# Nanobody side chains against a protein adenylyltransferase

The target is a protein adenylyltransferase: MAAEELIKKLKGLKAELQTEYKVKKIGIFGSFVKGEQKKTSDIDVLVEFEEDADLFSLIGLSDFLKTKLKREVDVVPERALRKELRASILRDVVYV

The starting nanobody, numbered sequentially like the target: EVQLVESGGGVVQPGGSLRLSCAASGFTSRNYVDYWYRQAAGIERELIAAIDSEDIINYVDSVKGRFTISRDNSENTMYLQMNSLRAEDTGLYYCARLYSGGDFAYARGLNRRSWGQGTLVTVSS

Folding the sequences together gives this model.
Amino acid sequence: MAAEELIKKLKGLKAELQTEYKVKKIGIFGSFVKGEQKKTSDIDVLVEFEEDADLFSLIGLSDFLKTKLKREVDVVPERALRKELRASILRDVVYV
Amino acid sequence: EVQLVESGGGVVQPGGSLRLSCAASGFTSRNYVDYWYRQAAGIERELIAAIDSEDIINYVDSVKGRFTISRDNSENTMYLQMNSLRAEDTGLYYCARLYSGGDFAYARGLNRRSWGQGTLVTVSS
């Protein structure tokens, strides 16, 4: 799956992400943004959740995206981003 | 690969208590969420409690004040203390782990989710 196709799929899901999974912002990063993805590469997404989101939002979103994208998805909340990687990931992230 | 084994289920009377355990073995990542879900016959799975690697905890409303999730990192074990049990708490209880690591190079075949086989809890008068 090319990065442009991934972005299109995520744009098409945006309303459901917002209403069902309390997603405020979503972006892609990692191998798909860098063009280094393999056929079996996980999709890395960075997510800012609404303030009333909880761990169930994260668990449910991970299941939902795996189902819709037919590939393992690493859903990384922005608040959980490790300090040492934060600047590089935020520099590279492509928001949808 | 992480393996999860649940234990501690059984038969209790209403108002009783049980403590479920979820022992994890294998490699451990830095970013994960441990959680419990349950399933009664003919009903969809219900997420009931979750705890992440930074000790943030969430419960479904139906168990708040009665169930307590906790973790012992020295034993790599998660617990669910269930107090004031009711008939509607009857079901098969599963623990699970979801990894969330970013680009930390976890491409060594680690499953993002692991599940146990479940432990049965029966609350009957």
């Amino acid at each position: 799956m090319a990065a442009e196709e991934l972005i299109k799929k995520l744009k098409g899901l945006k309303a459901e992400l917002q209403t069902e999974y309390k997603v405020k912002k979503i972006g892609i990063f990692g191998s798909f943004v860098k063009g280094e993805q393999k056929k079996t590469s996980d999709i890395d997404v960075l997510v800012e959740f609404e303030e009333d989101a909880d761990l169930f939002s994260l668990i449910g979103l991970s299941d939902f995206l795996k189902t819709k994208l037919k590939r393992e998805v690493d859903v990384v909340p922005e608040r959980a981003l490790r300090k040492e990687l934060r600047a590089s990931i935020l520099r590279d992230v492509v928001y949808v | 690969e992480v393996q999860l084994v649940e234990s501690g289920g059984g038969v209790v009377q209403p108002g009783g208590s049980l403590r479920l355990s979820c022992a994890a073995s294998g490699f451990t990542s830095r970013n994960y969420v441990d959680y419990w879900y349950r399933q009664a016959a003919g009903i969809e799975r219900e997420l009931i409690a979750a705890i992440d690697s930074e000790d943030i905890i969430n419960y479904v409303d139906s168990v708040k004040g009665r169930f307590t999730i906790s973790r012992d990192n020295s034993e790599n074990t998660m617990y669910l203390q269930m107090n004031s049990l009711r008939a509607e708490d009857t079901g098969l209880y599963y623990c699970a782990r979801l990894y969330s690591g970013g680009d930390f190079a976890y491409a060594r075949g680690l499953n993002r989710r692991s599940w146990g086989q479940g432990t049965l809890v029966t609350v009957s008068s």

All structures and effects described here come from computational predictions assessed at the interface, not from measurements.

## CDR1 and CDR2 along the target helix

Q: What does N58E do in the binder's CDR2?

A: Predicted affinity stays about the same. N58 rests against target D54 and L55 and hydrogen-bonds to the L55 backbone. Glutamate loses that bond and brings a negative charge near D54, but adds contact with target F56, which may compensate. The starting nanobody remains the parent sequence.

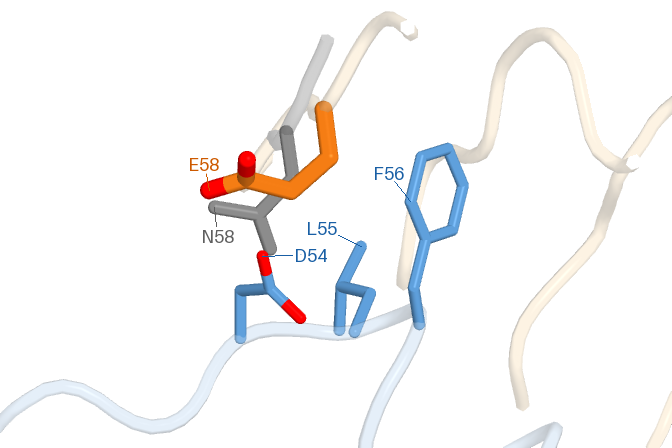
N58E beside target D54, L55 and F56, with the old side chain gray, the new one orange and target residues blue. In every panel, a dashed line is a polar contact in that particular model; only those that persist from model to model count as bonds in the text.

Q: How does the Y35L/D52W design fare?

A: Computed binding goes down, and neither replacement is kept. L35 still meets target I59, and W52 reaches target L58 as well as L55. However, the binder shifts, and its V33 loses target L55 and I59. That lost packing may outweigh the gain.

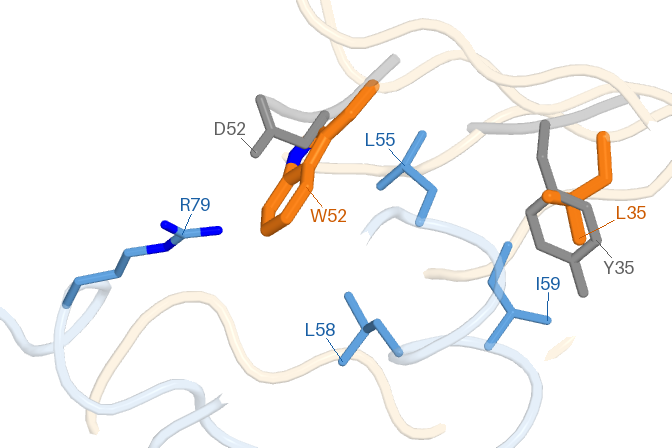
Y35L/D52W with target L55, L58, I59 and R79.

## CDR3 at the target strand, and the neighboring helix

Q: What follows from F104N/R112A?

A: Predicted affinity hardly moves, so the parent sequence stays. Binder position 104 has no stable contact either way. R112A removes salt bridges to target D42 and D74, but the binder resettles and its L110 forms a backbone hydrogen bond with target V75, possibly offsetting the loss.

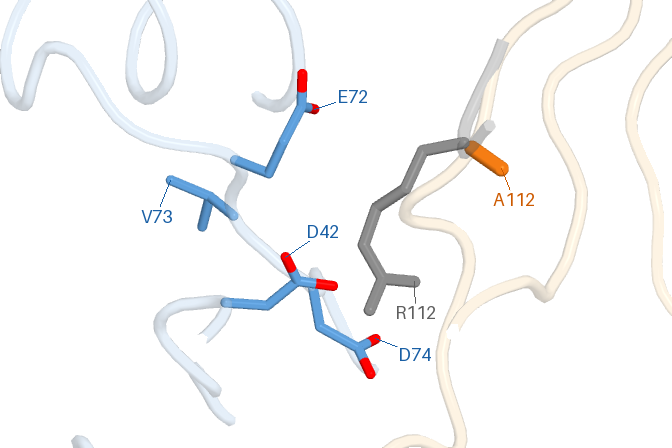
R112A near target D42, E72, V73 and D74.

Q: What about V33I/R112A?

A: Computed binding is again about level, and the pair is set aside. The longer I33 adds target L58 to valine's contacts with target L55 and I59. Binder R112's salt bridges disappear, while in the shifted complex L110 meets target L58 and N111 hydrogen-bonds to target D42. Those bridges appear replaceable.

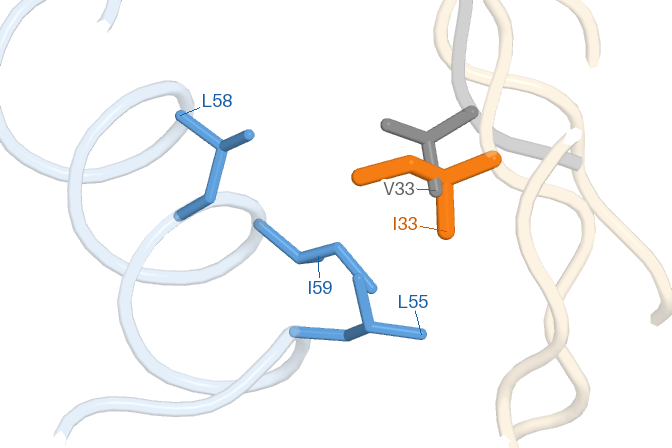
V33I against target L55, L58 and I59.

Q: What is the effect of A50I/S100Y?

A: Predicted affinity decreases sharply, and the design is dropped. In the parent sequence, A50 sits against target L55 and F56, and S100 hydrogen-bonds to the backbone of target V75. The variant cannot be placed reliably. Crowding by either larger side chain is plausible, but there are no contacts to confirm it.

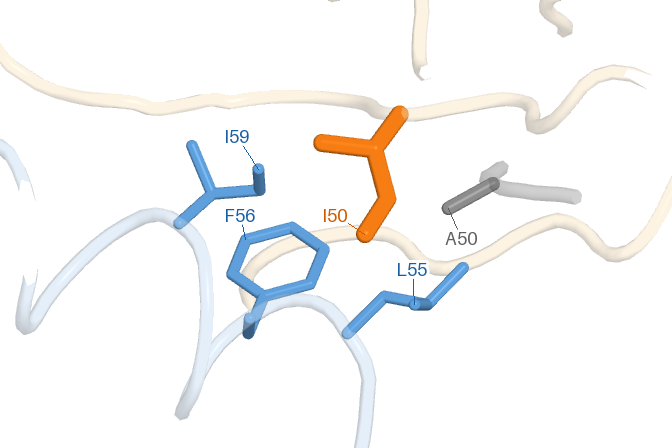
A50I with target L55, F56 and I59.

Q: What does L110F do on its own?

A: Computed binding goes up. Binder L110 has no persistent partner, whereas F110, with the binder repositioned, lies against target L58 and P77 and makes backbone hydrogen bonds to target D74 and V75. The broad, nonpolar ring probably anchors the loop where its backbone can pair with the strand. This design becomes the parent sequence.

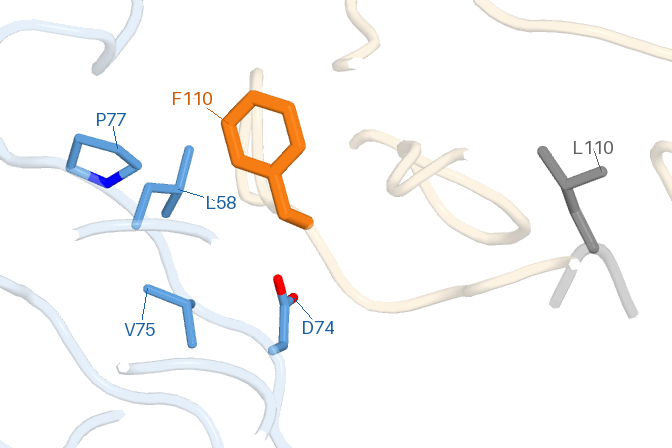
L110F with target L58, D74, V75 and P77, the old binder overlaid on the new pose.

## The rim and the aromatic contacts

Q: How does Y59F/Y106S compare with the new parent sequence?

A: Predicted affinity is essentially unchanged, and neither replacement is carried forward. Binder position 59 only grazes target F56 with either ring. S106 trades tyrosine's faint contacts with target D44, D74, L85 and I89 for a backbone hydrogen bond to target R82, apparently an even exchange.

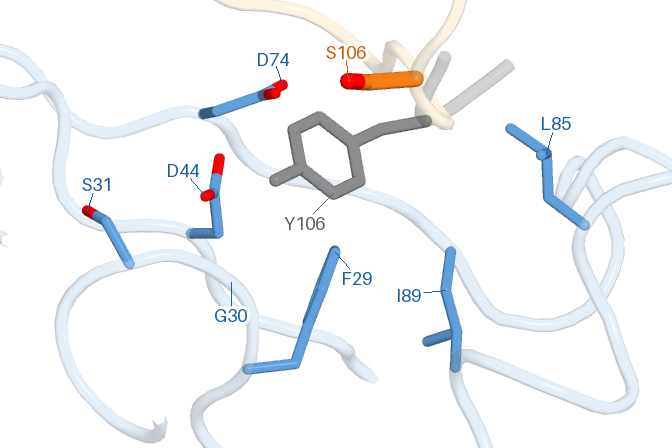
Y106S near target F29, D44, D74, L85 and I89.

Q: What happens with G101R/R108P?

A: Computed binding holds steady, leaving the parent sequence in place. Neither glycine nor arginine at binder position 101 finds a lasting partner. P108 settles against target A80 and R82, where arginine only brushes A80, but the closer fit brings no evident net benefit.

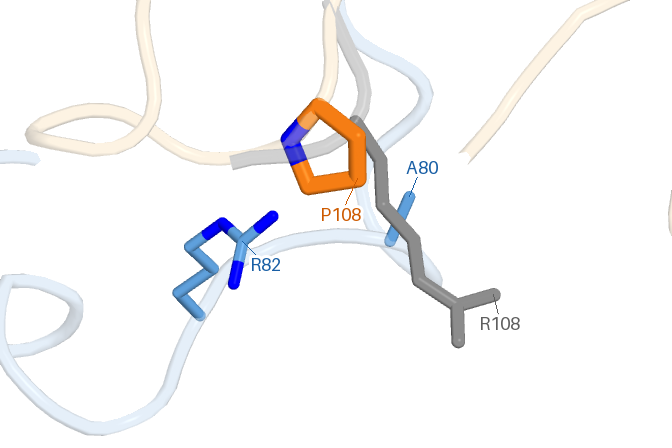
R108P beside target A80 and R82.

Q: Where does Y35V/Y106N lead?

A: Predicted affinity decreases, so the pair is discarded. V35 still contacts target I59, and N106 skims target R82. Although binder Y37 gains a hydrogen bond to target D63, L98 loses target S62 and F110 loses target P77. Both designs that shrink Y35 disturb packing elsewhere, suggesting a supporting role for its ring, though neither isolates it.

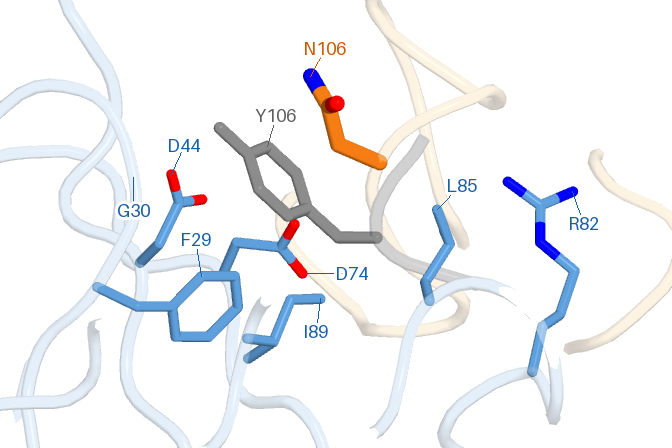
Y106N with target F29, D74, R82, L85 and I89.

Q: What does A105W/F110M change?

A: Computed binding goes down, and the parent sequence stands. W105 makes only glancing contact with target R82 and L85. M110 preserves both backbone hydrogen bonds and the contact with target L58, but loses target P77. A flexible chain may fill this space less well than a ring, although W105 could also contribute.

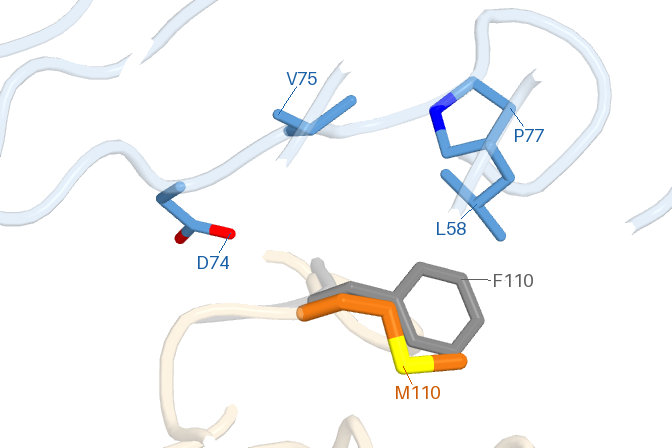
F110M against target L58, D74, V75 and P77.

Q: How does the binder respond to Y59H/R108G?

A: There is no clear change in predicted affinity, and the design is not retained. H59 is as marginal against target F56 as tyrosine, and G108 only brushes target A80 and R82. Neither original side chain seems to contribute much here.

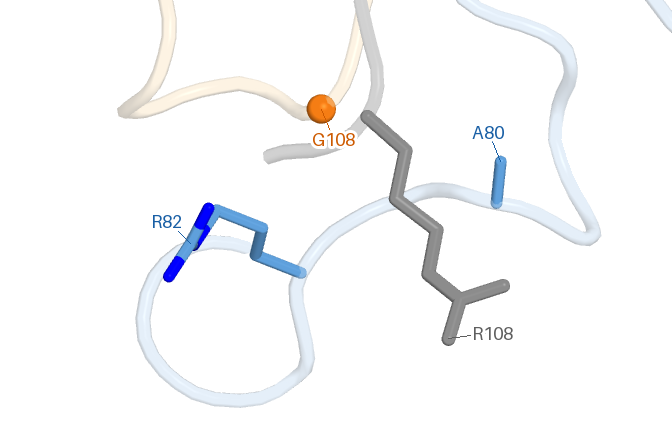
R108G near target A80 and R82.

## The patch around target L55 and the CDR3 loop

Q: What results from V33I/D52W?

A: Predicted affinity increases, making this the parent sequence. I33 adds target L58 while keeping L55 and I59. W52 replaces a charge beside target L55 with a large ring that also reaches target A80. Binder N58 loses target F56, but fuller coverage of the nonpolar patch probably outweighs that. Both replacements appeared earlier without a gain, with other partners and without F110, so context seems to matter.

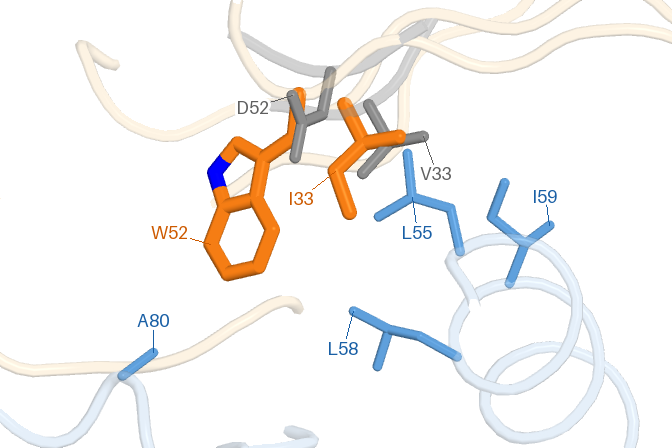
V33I/D52W with target L55, L58, I59 and A80.

Q: What does F104S/A105E do to this parent sequence?

A: Computed binding remains much the same, so the pair is left behind. Neither position holds the target before or after. Nearby, binder A107 gains contact with target V76 and G109 loses its backbone hydrogen bond to target D74.

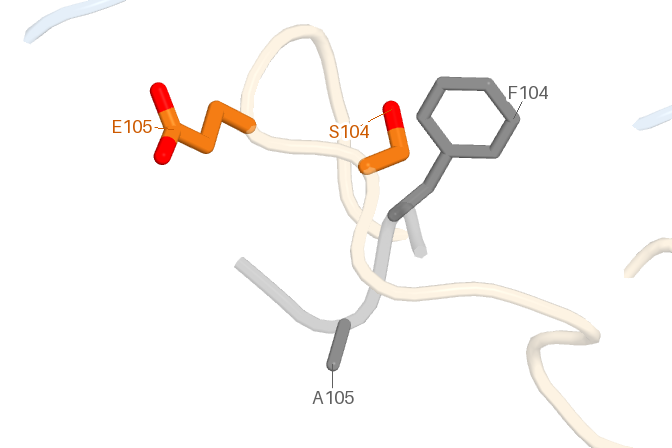
F104S/A105E, with no target residue close enough to draw.

Q: What comes of F110Y/R113Y?

A: Computed binding goes down steeply, and the design is rejected. The binder shifts, and Y110 retains only a faint touch on target D74, losing phenylalanine's packing and backbone bonds. Y113 gives up arginine's hydrogen bond to target S62 and salt bridges to target D63 and E72. Binder N111 and R112 also release target D42. The added hydroxyl at 110, the lost charge at 113, or both could be responsible.

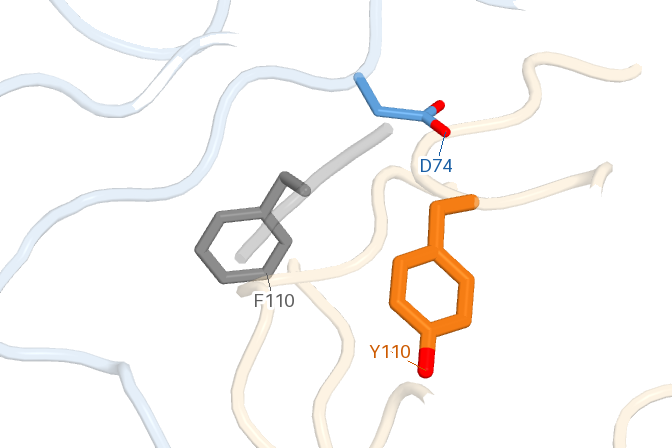
F110Y near target D74, the old binder overlaid on the new pose.

Q: How does A107Y/G109S turn out?

A: Predicted affinity decreases greatly, so the parent sequence is kept. Y107 only grazes target R82. S109 hydrogen-bonds to target D74 in place of glycine's backbone bond, and binder F110 loses its own backbone bond to D74. Glycine may permit a loop shape that serine disfavors, though this pair cannot establish that.

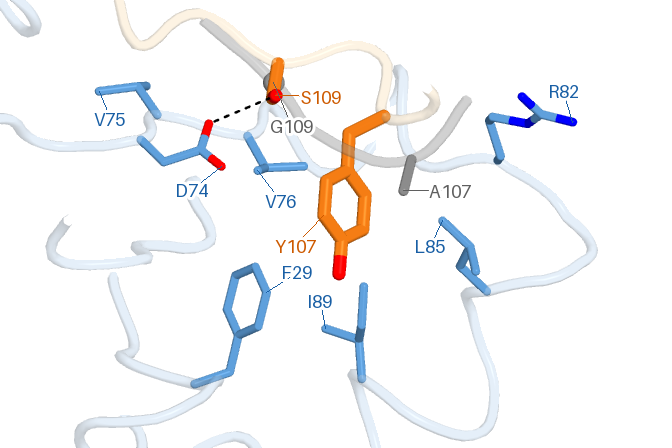
A107Y/G109S with target F29, D74, V76, R82 and L85.

Q: What is the outcome of W52K alone?

A: Computed binding goes far down, and W52 stays. Lysine still contacts target L55 but misses target A80. The binder moves, its F110 leaves target L58, and both G109 and F110 lose backbone bonds to target D74. Tryptophan thus seems to help hold the orientation that CDR3 depends on.

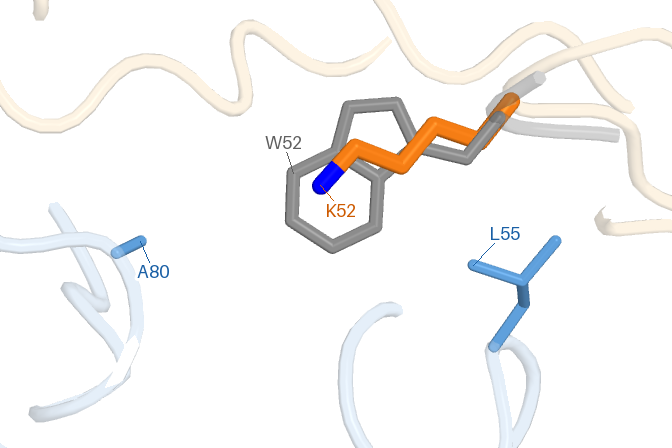
W52K beside target L55 and A80.

Q: What happens with F104S/A107Y?

A: Predicted affinity increases, and this design becomes the parent sequence. Where alanine only skims target R82 and L85, Y107 nestles among target F29, V76, L85 and I89, a nonpolar cluster suited to a ring. S104 hydrogen-bonds to target D74 as binder G109 lets go of it, and R108 closes on target A80 and R82. Neither replacement made these contacts in its earlier pairing, so they may cooperate, or Y107 may simply need G109 intact.

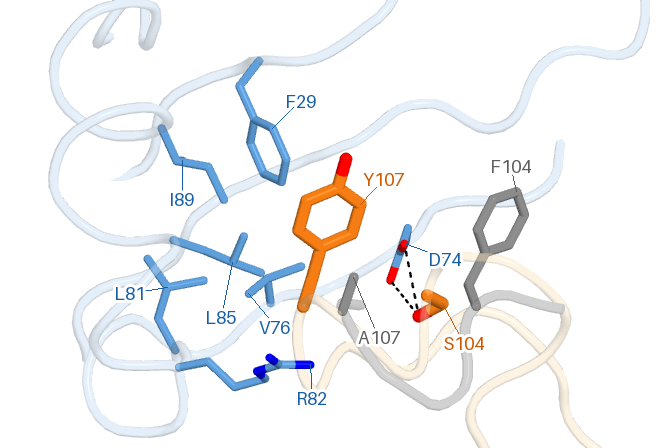
F104S/A107Y with target F29, D74, V76, L85 and I89.

## The helix face at target I59 and S62

Q: What effect does Y59I/L98T have?

A: Computed binding goes down, and neither replacement is adopted. Binder position 59 stays at the fringe of target F56. L98 fits against target I59 and S62, whereas the shorter, more polar threonine scarcely reaches them, making it the likelier cause.

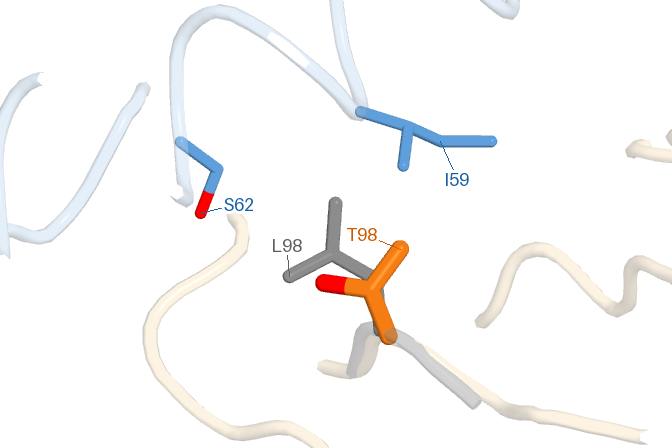
L98T beside target I59 and S62.

## The whole interface

The best design carries V33I/D52W/F104S/A107Y/L110F, with a confidently modelled interface and predicted affinity far above that of the start.

Its sequence: EVQLVESGGGVVQPGGSLRLSCAASGFTSRNYIDYWYRQAAGIERELIAAIWSEDIINYVDSVKGRFTISRDNSENTMYLQMNSLRAEDTGLYYCARLYSGGDSAYYRGFNRRSWGQGTLVTVSS

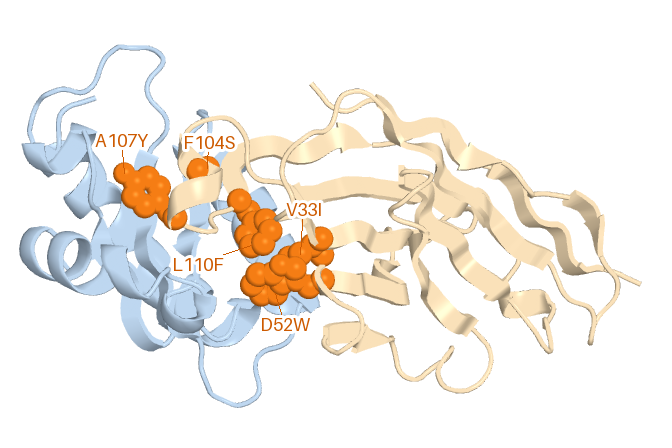
The final complex, with the target pale blue, the binder pale orange and side chains that differ from the start as orange spheres.

The predictions favor nonpolar coverage of target L55, F56, L58 and I59, supplied by binder I33, Y35, L47, a small A50, W52, I56 and L98. In CDR3 they favor two rings: F110 against target L58 and P77, with its backbone bonded to target D74 and V75, and Y107 among target F29, V76, L85 and I89. Polar side chains meet the acidic edge, with S104 at target D74, N111 and R112 at target D42, and R113 at target D63 and E72, although R112 appears dispensable in the starting nanobody.

The clearest replacement to avoid is W52K. Paired replacements also argue, less directly, against shrinking binder Y35 or L98, enlarging A50 and S100 together, or replacing G109, F110 or R113. Loosely engaged binder positions such as 59 and 101 can vary with little predicted effect.